# Shaping a nanobody against HypA

A tyrosine on a β-strand marks this site on hydrogenase maturation factor HypA from Suipraeoptans intestinalis. Beside it lie nonpolar strand residues, a helix rich in charged side chains and a loop bearing an arginine.

Target: MHELGIVFEIVKKLDEVVRQSGIDPSEIAEILLELGEASTIVPKYLKECWPAATDGTEFEHVEMEIQVVTATVRCKQCGKVYEYLNQGKVCPGCGSEACSIVTGREFYLKEIHLFYEEEEV

Starting nanobody: EVQLVESGGGLVQPGGSLRLSCAASGRTFSLHDMAWFRQAPGQEREFVAGISGLDGKTLYADSVRGRFTNSRDNSKNTLYLQMNSLRAEDTAVYYCAALRYIPIFFTDNPESWDYWGQGTLVTVSS

The predicted pose of the binder on its target:
């Protein structure tokens, strides 16, 4: 399950951020991830794997929250930006199937929320 | 507020070299990814070179690999691009870009990048 490897990578990045910013890990209530809906990463499975990466670490108490970003694309023929559902949709302006992704492939550590304040990373 | 300012562009003969700089201000990007993109007339903006914020790993488009070197000086919040063995097809406006948030994985998609400089023109005359 590739989500397990992903949550270990998130812990590594969280650890580096904490080390460089001086955040006390015991003060962290949750992390907020931003995840694009066009990714192959499933939020439910990512959350289910999170304890495996945090158990026995200084982040064991930290909750994971995920903000999903709608997938949008730009038509290569006419340039119109439109929402892309995971279906074979066509440009509403010209009918072309040729498009490039604009949003929906995000995967960021967006925020670290503390018990008393938020910090944008 | 956040600004990225490119410098070092100019006119150069094929086979020549230039070094581009991107000075970032308004925040520190030491933990964030930064990259160079370029855009030739009539073309879409394309990825040139990137540097990962956390581990400093550098990534290159195939067209520039071996000729360009991307580097960063975190003490100066500055990204560099050393361009050697320049070719006519390297002629473009070169842009510095940075991400607002810390990515779990690197992206070369220009639509994903949050901050952009004004660009610096590199002309390689044949």
């Amino acid at each position: 399950m590739h989500e397990l490897g992903i949550v270990f990578e998130i812990v590594k990045k969280l650890d580096e951020v904490v080390r460089q910013s001086g955040i006390d890990p015991s003060e962290i209530a949750e992390i907020l991830l931003e995840l694009g809906e066009a990714s192959t990463i499933v939020p439910k499975y990512l959350k289910e794997c999170w304890p495996a990466a945090t158990d026995g670490t200084e982040f064991e108490h930290v909750e994971m929250e995920i903000q999903v970003v709608t997938a949008t694309v730009r038509c290569k023929q006419c340039g119109k930006v439109y929402e892309y559902l995971n279906q074979g949709k066509v440009c509403p302006g010209c009918g072309s199937e040729a498009c490039s992704i604009v949003t929906g492939r995000e995967f960021y550590l967006k925020e670290i929320h503390l018990f008393y304040e938020e910090e944008e990373v | 507020e956040v600004q990225l300012v490119e410098s070092g562009g100019g006119l150069v003969q094929p086979g020549g070299s230039l070094r581009l700089s991107c000075a970032a201000s308004g925040r520190t990007f030491s933990l964030h990814d930064m990259a160079w993109f370029r855009q030739a007339p009539g073309q879409e903006r394309e990825f040139v070179a990137g540097i990962s914020g956390l581990d400093g790993k550098t990534l290159y488009a195939d067209s520039v690999r071996g000729r360009f070197t991307n580097s960063r000086d975190n003490s100066k919040n500055t990204l560099y691009l050393q361009m050697n063995s320049l070719r006519a097809e390297d002629t473009a406006v070169y842009y510095c870009a940075a991400l607002r948030y810390i990515p779990i994985f690197f992206t070369d998609n220009p639509e994903s990048w949050d901050y952009w400089g004004q660009g610096t023109l590199v002309t390689v005359s044949s």

Structures and outcomes are computed rather than measured, with each effect judged by how the predicted interface scores. Numbering runs sequentially along each chain, not by an antibody scheme.

At the start, the binder's CDR3 pairs with the target strand through backbone hydrogen bonds, while CDR1 and CDR2 rest on the helix. Every change is made to the working design, the best binder so far.

## Trial 1

What do Leu99→Val and Ile102→Glu do in CDR3?

Result: The modelled interface deteriorates. Glu102 keeps the backbone bond to target Leu109 and adds a salt bridge to target Lys13, but Val99 loses a faint contact with target Tyr108. Binder Leu54 also leaves that lysine. A new salt bridge does not guarantee a gain, though neither change can be blamed alone.

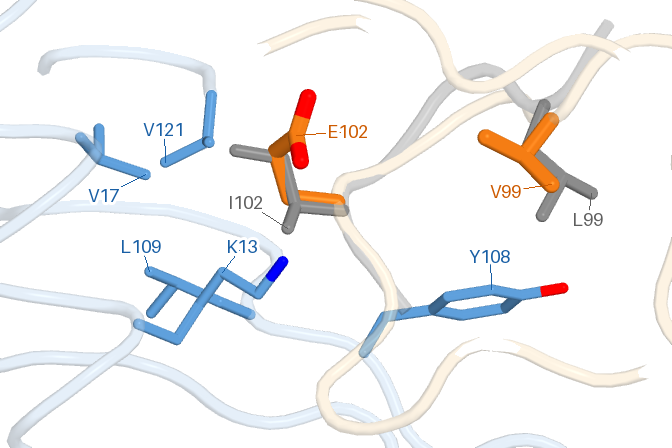
Ile102→Glu and Leu99→Val near target Lys13, Tyr108 and Leu109, with old side chains gray, new ones orange and target residues blue. In every panel, a dashed line is a polar contact in that particular model; only those that persist from model to model count as bonds in the text.

## Trial 2

How do Tyr101→Ile and Pro103→Val fare in CDR3?

Result: The variant ranks far lower, with no reliable placement on the target. Both original residues lay against target Tyr108, and Tyr101 also reached target Lys110. Losing the aromatic surface or proline's backbone restraint could be responsible.

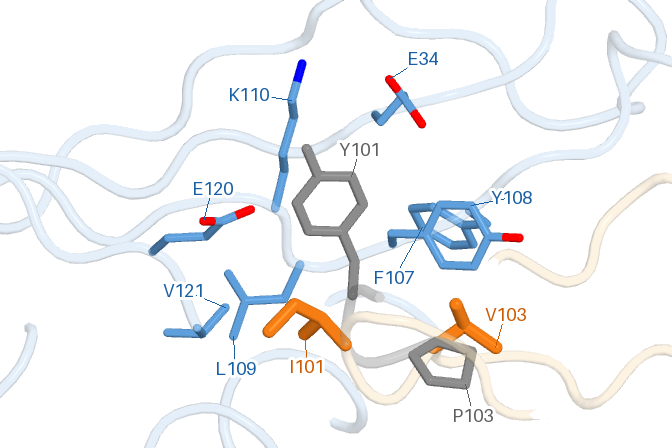
Tyr101→Ile and Pro103→Val, laid onto the earlier design's pose, near target Tyr108 and Lys110.

## Trial 3

What follows from Ile104→Thr in CDR3?

Result: Predicted binding is greatly reduced, and the binder's position becomes uncertain. Ile104 nestled against target Ile10, Phe107 and Tyr108, with a backbone bond to Phe107. Threonine is smaller and polar, probably a poor match for this greasy pocket.

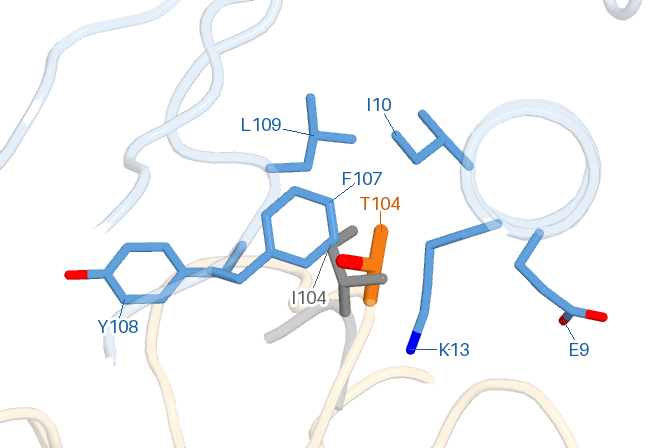
Ile104→Thr among target Ile10, Phe107 and Tyr108.

## Trial 4

What is the effect of Tyr101→Glu with Asn109→Tyr in CDR3?

Result: The modelled interface improves, and this becomes the working design. Glu101 still lies against target Tyr108 and Lys110, now forming a salt bridge with the lysine. Binder position 109 trades a hydrogen bond to the backbone of target Ile101 for packing on target Arg105. Framework Glu44 also gains a salt bridge to target Lys76. Either change could account for the gain.

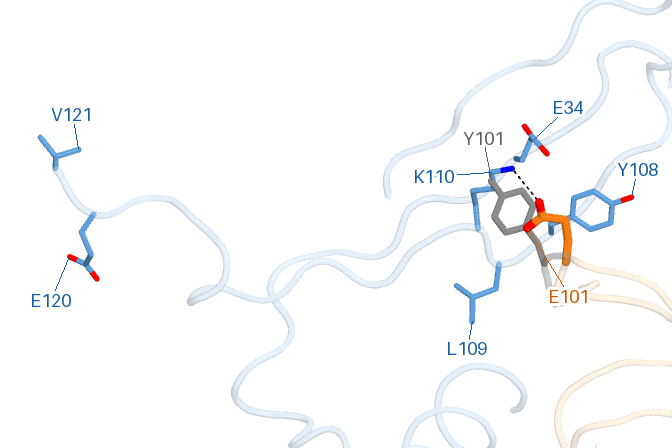
Tyr101→Glu beside target Tyr108 and Lys110.

## Trial 5

How do Leu99→Ile and Phe105→Met compare in CDR3?

Result: The pair is superior by the score and is carried forward. Ile99 settles against target Tyr108, which leucine only grazed. Met105 retains phenylalanine's contacts with target Glu9 and Phe107 but gives up target Met1 and Ile6. Binder Glu111 gains a salt bridge to target Arg105.

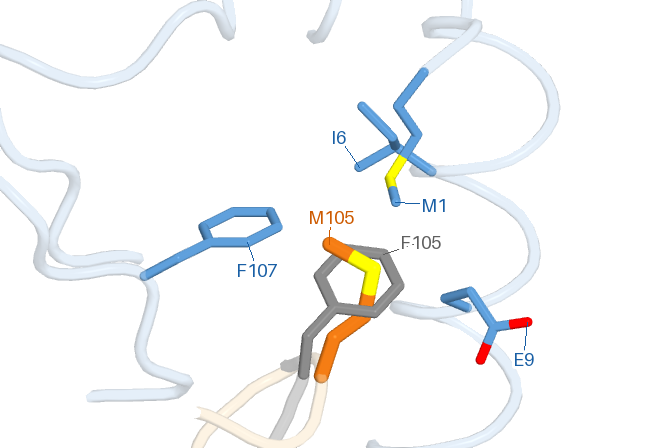
Phe105→Met near target Met1, Ile6, Glu9 and Phe107.

## Trial 6

What does Ile104→Leu do?

Result: The modelled interface deteriorates sharply. Leucine keeps the backbone bond and most neighbours, exchanging target Glu9 for Leu33, while binder Glu111 loses its salt bridge. These modest shifts hardly explain so large a drop. Together with the threonine result, it suggests that the pocket needs isoleucine's shape as well as its nonpolar character.

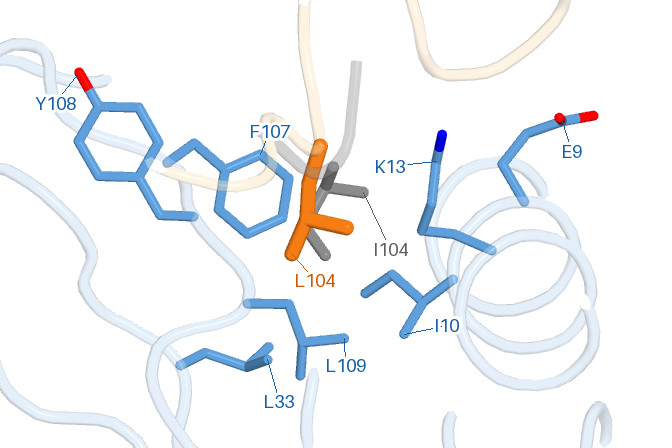
Ile104→Leu among target Glu9, Ile10, Leu33 and Phe107.

## Trial 7

What happens with the reversal Met105→Phe?

Result: Predicted binding is essentially unchanged, so Met105 stays. The ring regains target Ile6 while keeping Glu9 and Phe107. Either nonpolar side chain seems to serve, which points to Ile99 as the likelier source of the gain in trial 5.

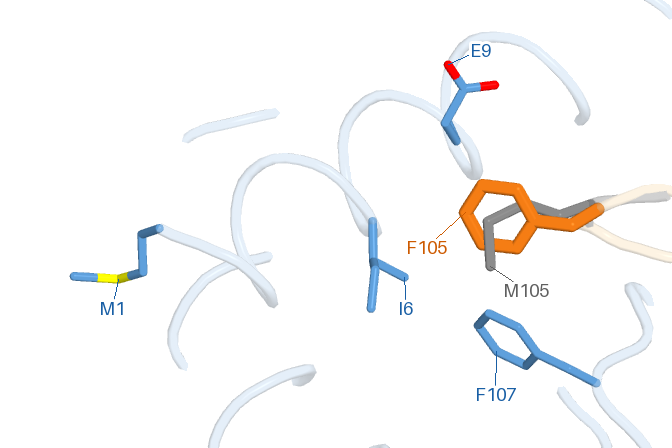
Met105→Phe near target Ile6, Glu9 and Phe107.

## Trial 8

How does Ser112→Leu in CDR3 affect the design?

Result: It ranks higher and joins the working design. Serine only brushed target Tyr108, whereas leucine rests against target Arg105 and Glu106. Charged residues have hydrocarbon stems, and covering these probably supplies the benefit.

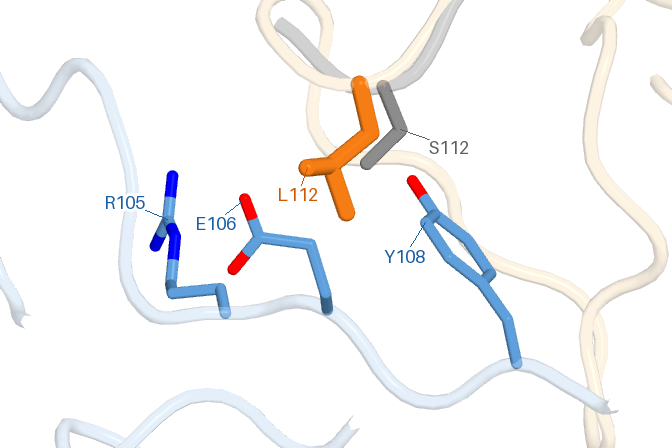
Ser112→Leu beside target Arg105, Glu106 and Tyr108.

## Trial 9

What comes of Lys57→Glu in CDR2 with Tyr109→Gln in CDR3?

Result: Predicted binding is reduced. Lys57 sat near the like charge of target Lys12, but glutamate finds no lasting partner. Gln109 hydrogen-bonds to target Arg105 where tyrosine packed against it. Losing the ring may outweigh any relief of repulsion, although the changes are not separated.

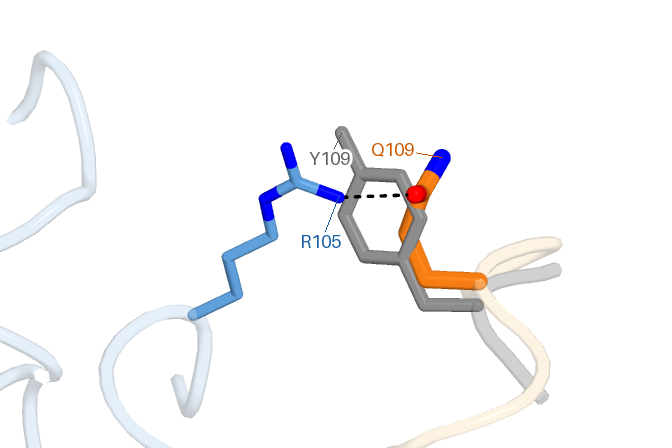
Tyr109→Gln beside target Arg105.

## Trial 10

What does Met105→Phe do with Leu112 now present?

Result: The two designs rank about level, and methionine remains. Phenylalanine again adds contact with target Ile6, so touching more of the target need not help.

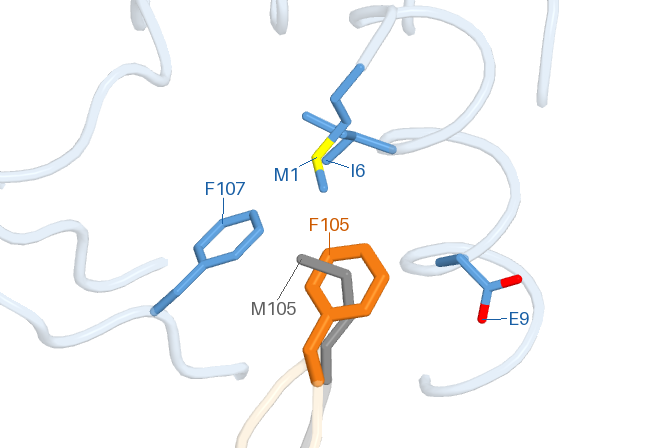
Met105→Phe with target Met1, Ile6, Glu9 and Phe107.

## Trial 11

What is the effect of restoring asparagine through Tyr109→Asn?

Result: The variant is far inferior by the score. Asparagine only skims target Ile101 and Arg105, and binder Ile104 and Met105 lose touch with target Glu9. This single change shows that tyrosine matters here, perhaps because its ring lies against the arginine and steadies CDR3.

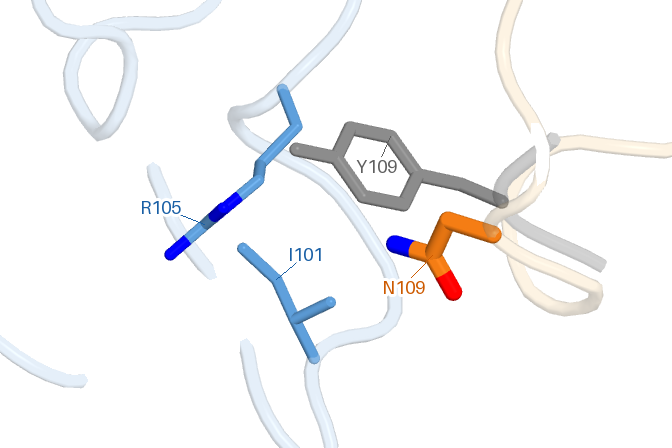
Tyr109→Asn near target Ile101 and Arg105.

## Trial 12

How do Leu54→Phe in CDR2 and Leu112→Val in CDR3 fare?

Result: The pair ranks lower. Phe54 meets target Glu16 and Gln20 just as leucine did. The shorter Val112 loses target Glu106 and scarcely reaches Arg105, making lost packing a plausible but unproven cause.

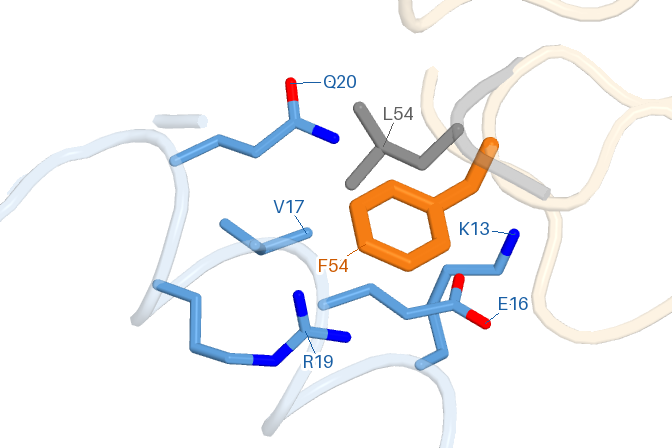
Leu54→Phe near target Glu16 and Gln20.

## Trial 13

What about Leu54→Phe with Tyr109→Arg?

Result: The modelled interface deteriorates. Phe54 adds contact with target Val17. Arg109 still lies against target Arg105, but brings positive charges together. Repulsion may contribute, though phenylalanine is not tested alone.

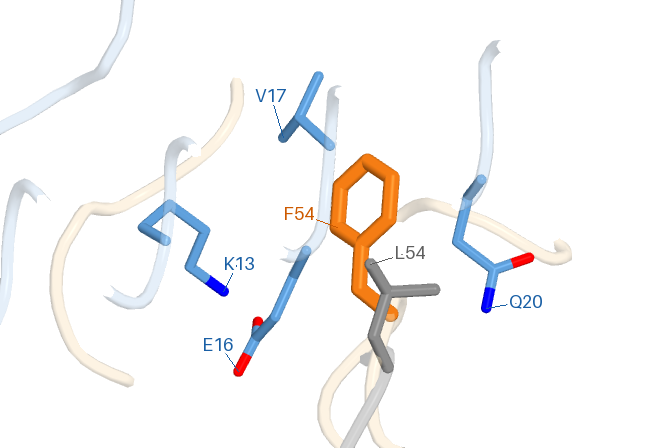
Leu54→Phe near target Glu16, Val17 and Gln20.

## Trial 14

What do Leu54→Ser and Leu112→Ile do together?

Result: Predicted binding is reduced. Ser54 hydrogen-bonds to target Lys13 and Glu16 but no longer rests on Gln20. Ile112 keeps target Glu106 and shifts from Arg105 to Tyr108. Either loss of packing could matter.

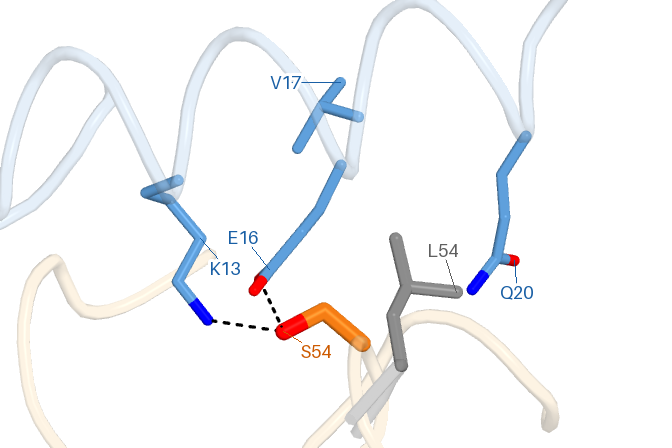
Leu54→Ser near target Lys13, Glu16 and Gln20.

## Trial 15

How does Leu54→Thr perform alone?

Result: The score hardly moves, and Leu54 is retained. Threonine packs against and hydrogen-bonds to target Lys13 and Glu16, while its backbone bonds to target Gln20. These polar contacts apparently compensate for leucine's bulk. This tolerance casts some suspicion on Ile112 in the previous trial.

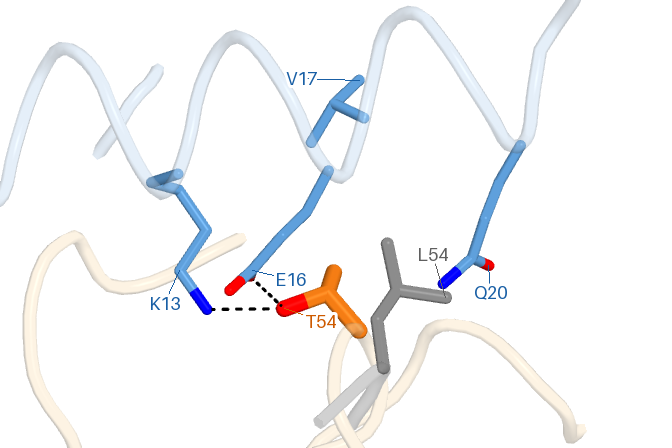
Leu54→Thr near target Lys13, Glu16 and Gln20.

## Trial 16

What follows from Leu54→Met with Glu111→Pro in CDR3?

Result: The design ranks far lower. Met54 keeps target Glu16 but loses Gln20. Pro111 gives up the salt bridge to target Arg105 and most of the packing on target Ile101 and Val102. Proline may also distort the loop, making it the likelier culprit, though its effect is not isolated.

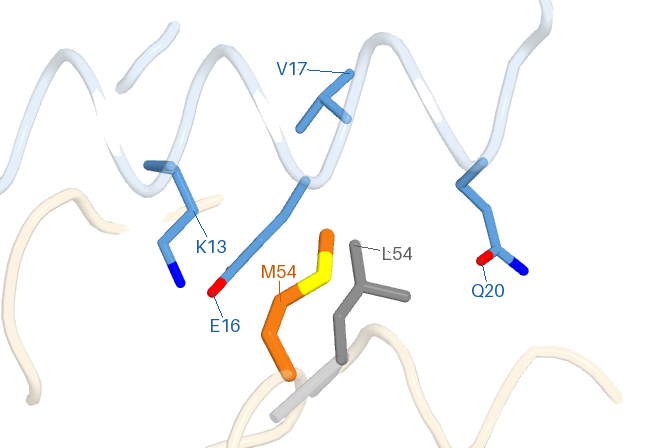
Leu54→Met near target Glu16 and Gln20.

## Trial 17

How do Ile102→Val and Tyr109→Trp compare?

Result: They are inferior by the score. Val102 keeps its backbone bond and its contact with target Lys13, but exchanges packing on target Val17 for Leu109. Trp109 covers target Arg105 and Ile101, while binder Glu111 loses its contact with Ile101 and its salt bridge to Arg105. The larger ring may crowd that glutamate out, or valine may be too short.

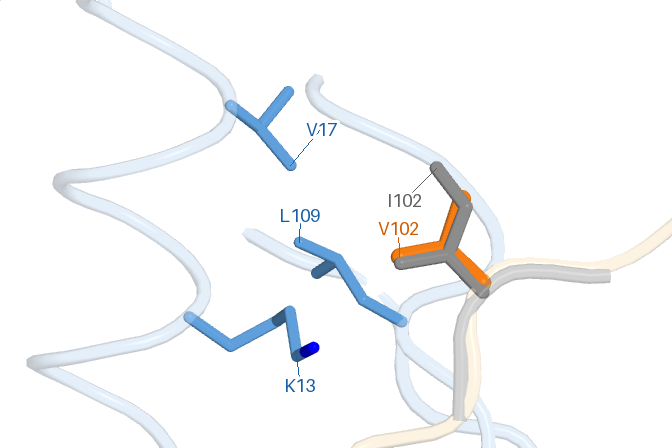
Ile102→Val near target Lys13, Val17 and Leu109.

## Trial 18

What does Leu31→Asn do in CDR1?

Result: Predicted binding is reduced. A hydrogen bond to target Gln20 replaces packing against it. Binder Leu54 also leaves Gln20, and binder Ile104 loses target Glu9 and Lys13. Leucine's nonpolar bulk seems to seat the binder on the helix better.

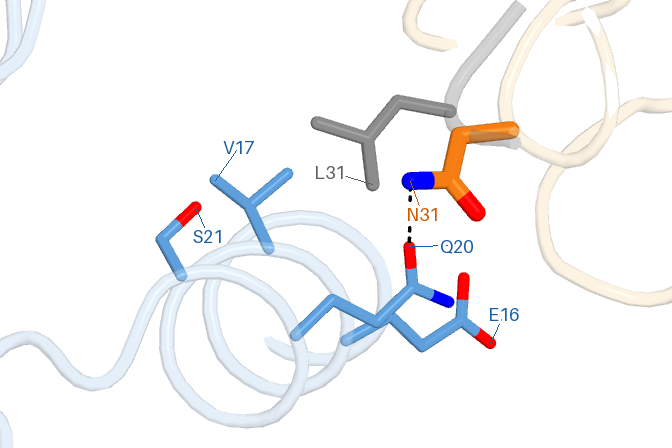
Leu31→Asn near target Val17 and Gln20.

## What the predictions favor

The best design is the one from trial 8, carrying Leu99→Ile, Tyr101→Glu, Phe105→Met, Asn109→Tyr and Ser112→Leu. It ranks far higher than the start, and its interface is predicted with confidence.

Final nanobody: EVQLVESGGGLVQPGGSLRLSCAASGRTFSLHDMAWFRQAPGQEREFVAGISGLDGKTLYADSVRGRFTNSRDNSKNTLYLQMNSLRAEDTAVYYCAAIREIPIMFTDYPELWDYWGQGTLVTVSS

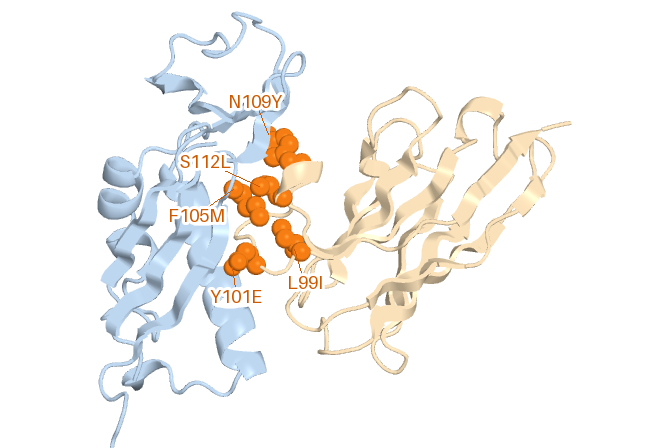
The final complex, with the target pale blue, the binder pale orange and side chains that differ from the start as orange spheres.

The predictions favor a CDR3 whose Ile102 and Ile104 pair with the backbone of target Leu109 and Phe107. Position 104 needs isoleucine's fit against target Ile10 and Phe107, while 105 accepts methionine or phenylalanine. Binder Ile99, Glu101 and Pro103 surround target Tyr108, with the glutamate also meeting target Lys110, although none is tested alone.

Around target Arg105, the favored arrangement is binder Tyr109 and Leu112 for packing, with Glu111 supplying the opposite charge. On the helix, leucine is preferred to asparagine at binder position 31, while 54 accepts leucine or threonine.

The clearest changes to avoid are threonine or leucine at binder position 104 and asparagine at 109. Proline at 111, β-branched residues at 112 and other replacements at 102, 103 or 109 are suspect, on evidence from paired changes only. Across this site, trading good packing for a hydrogen bond brings no predicted gain.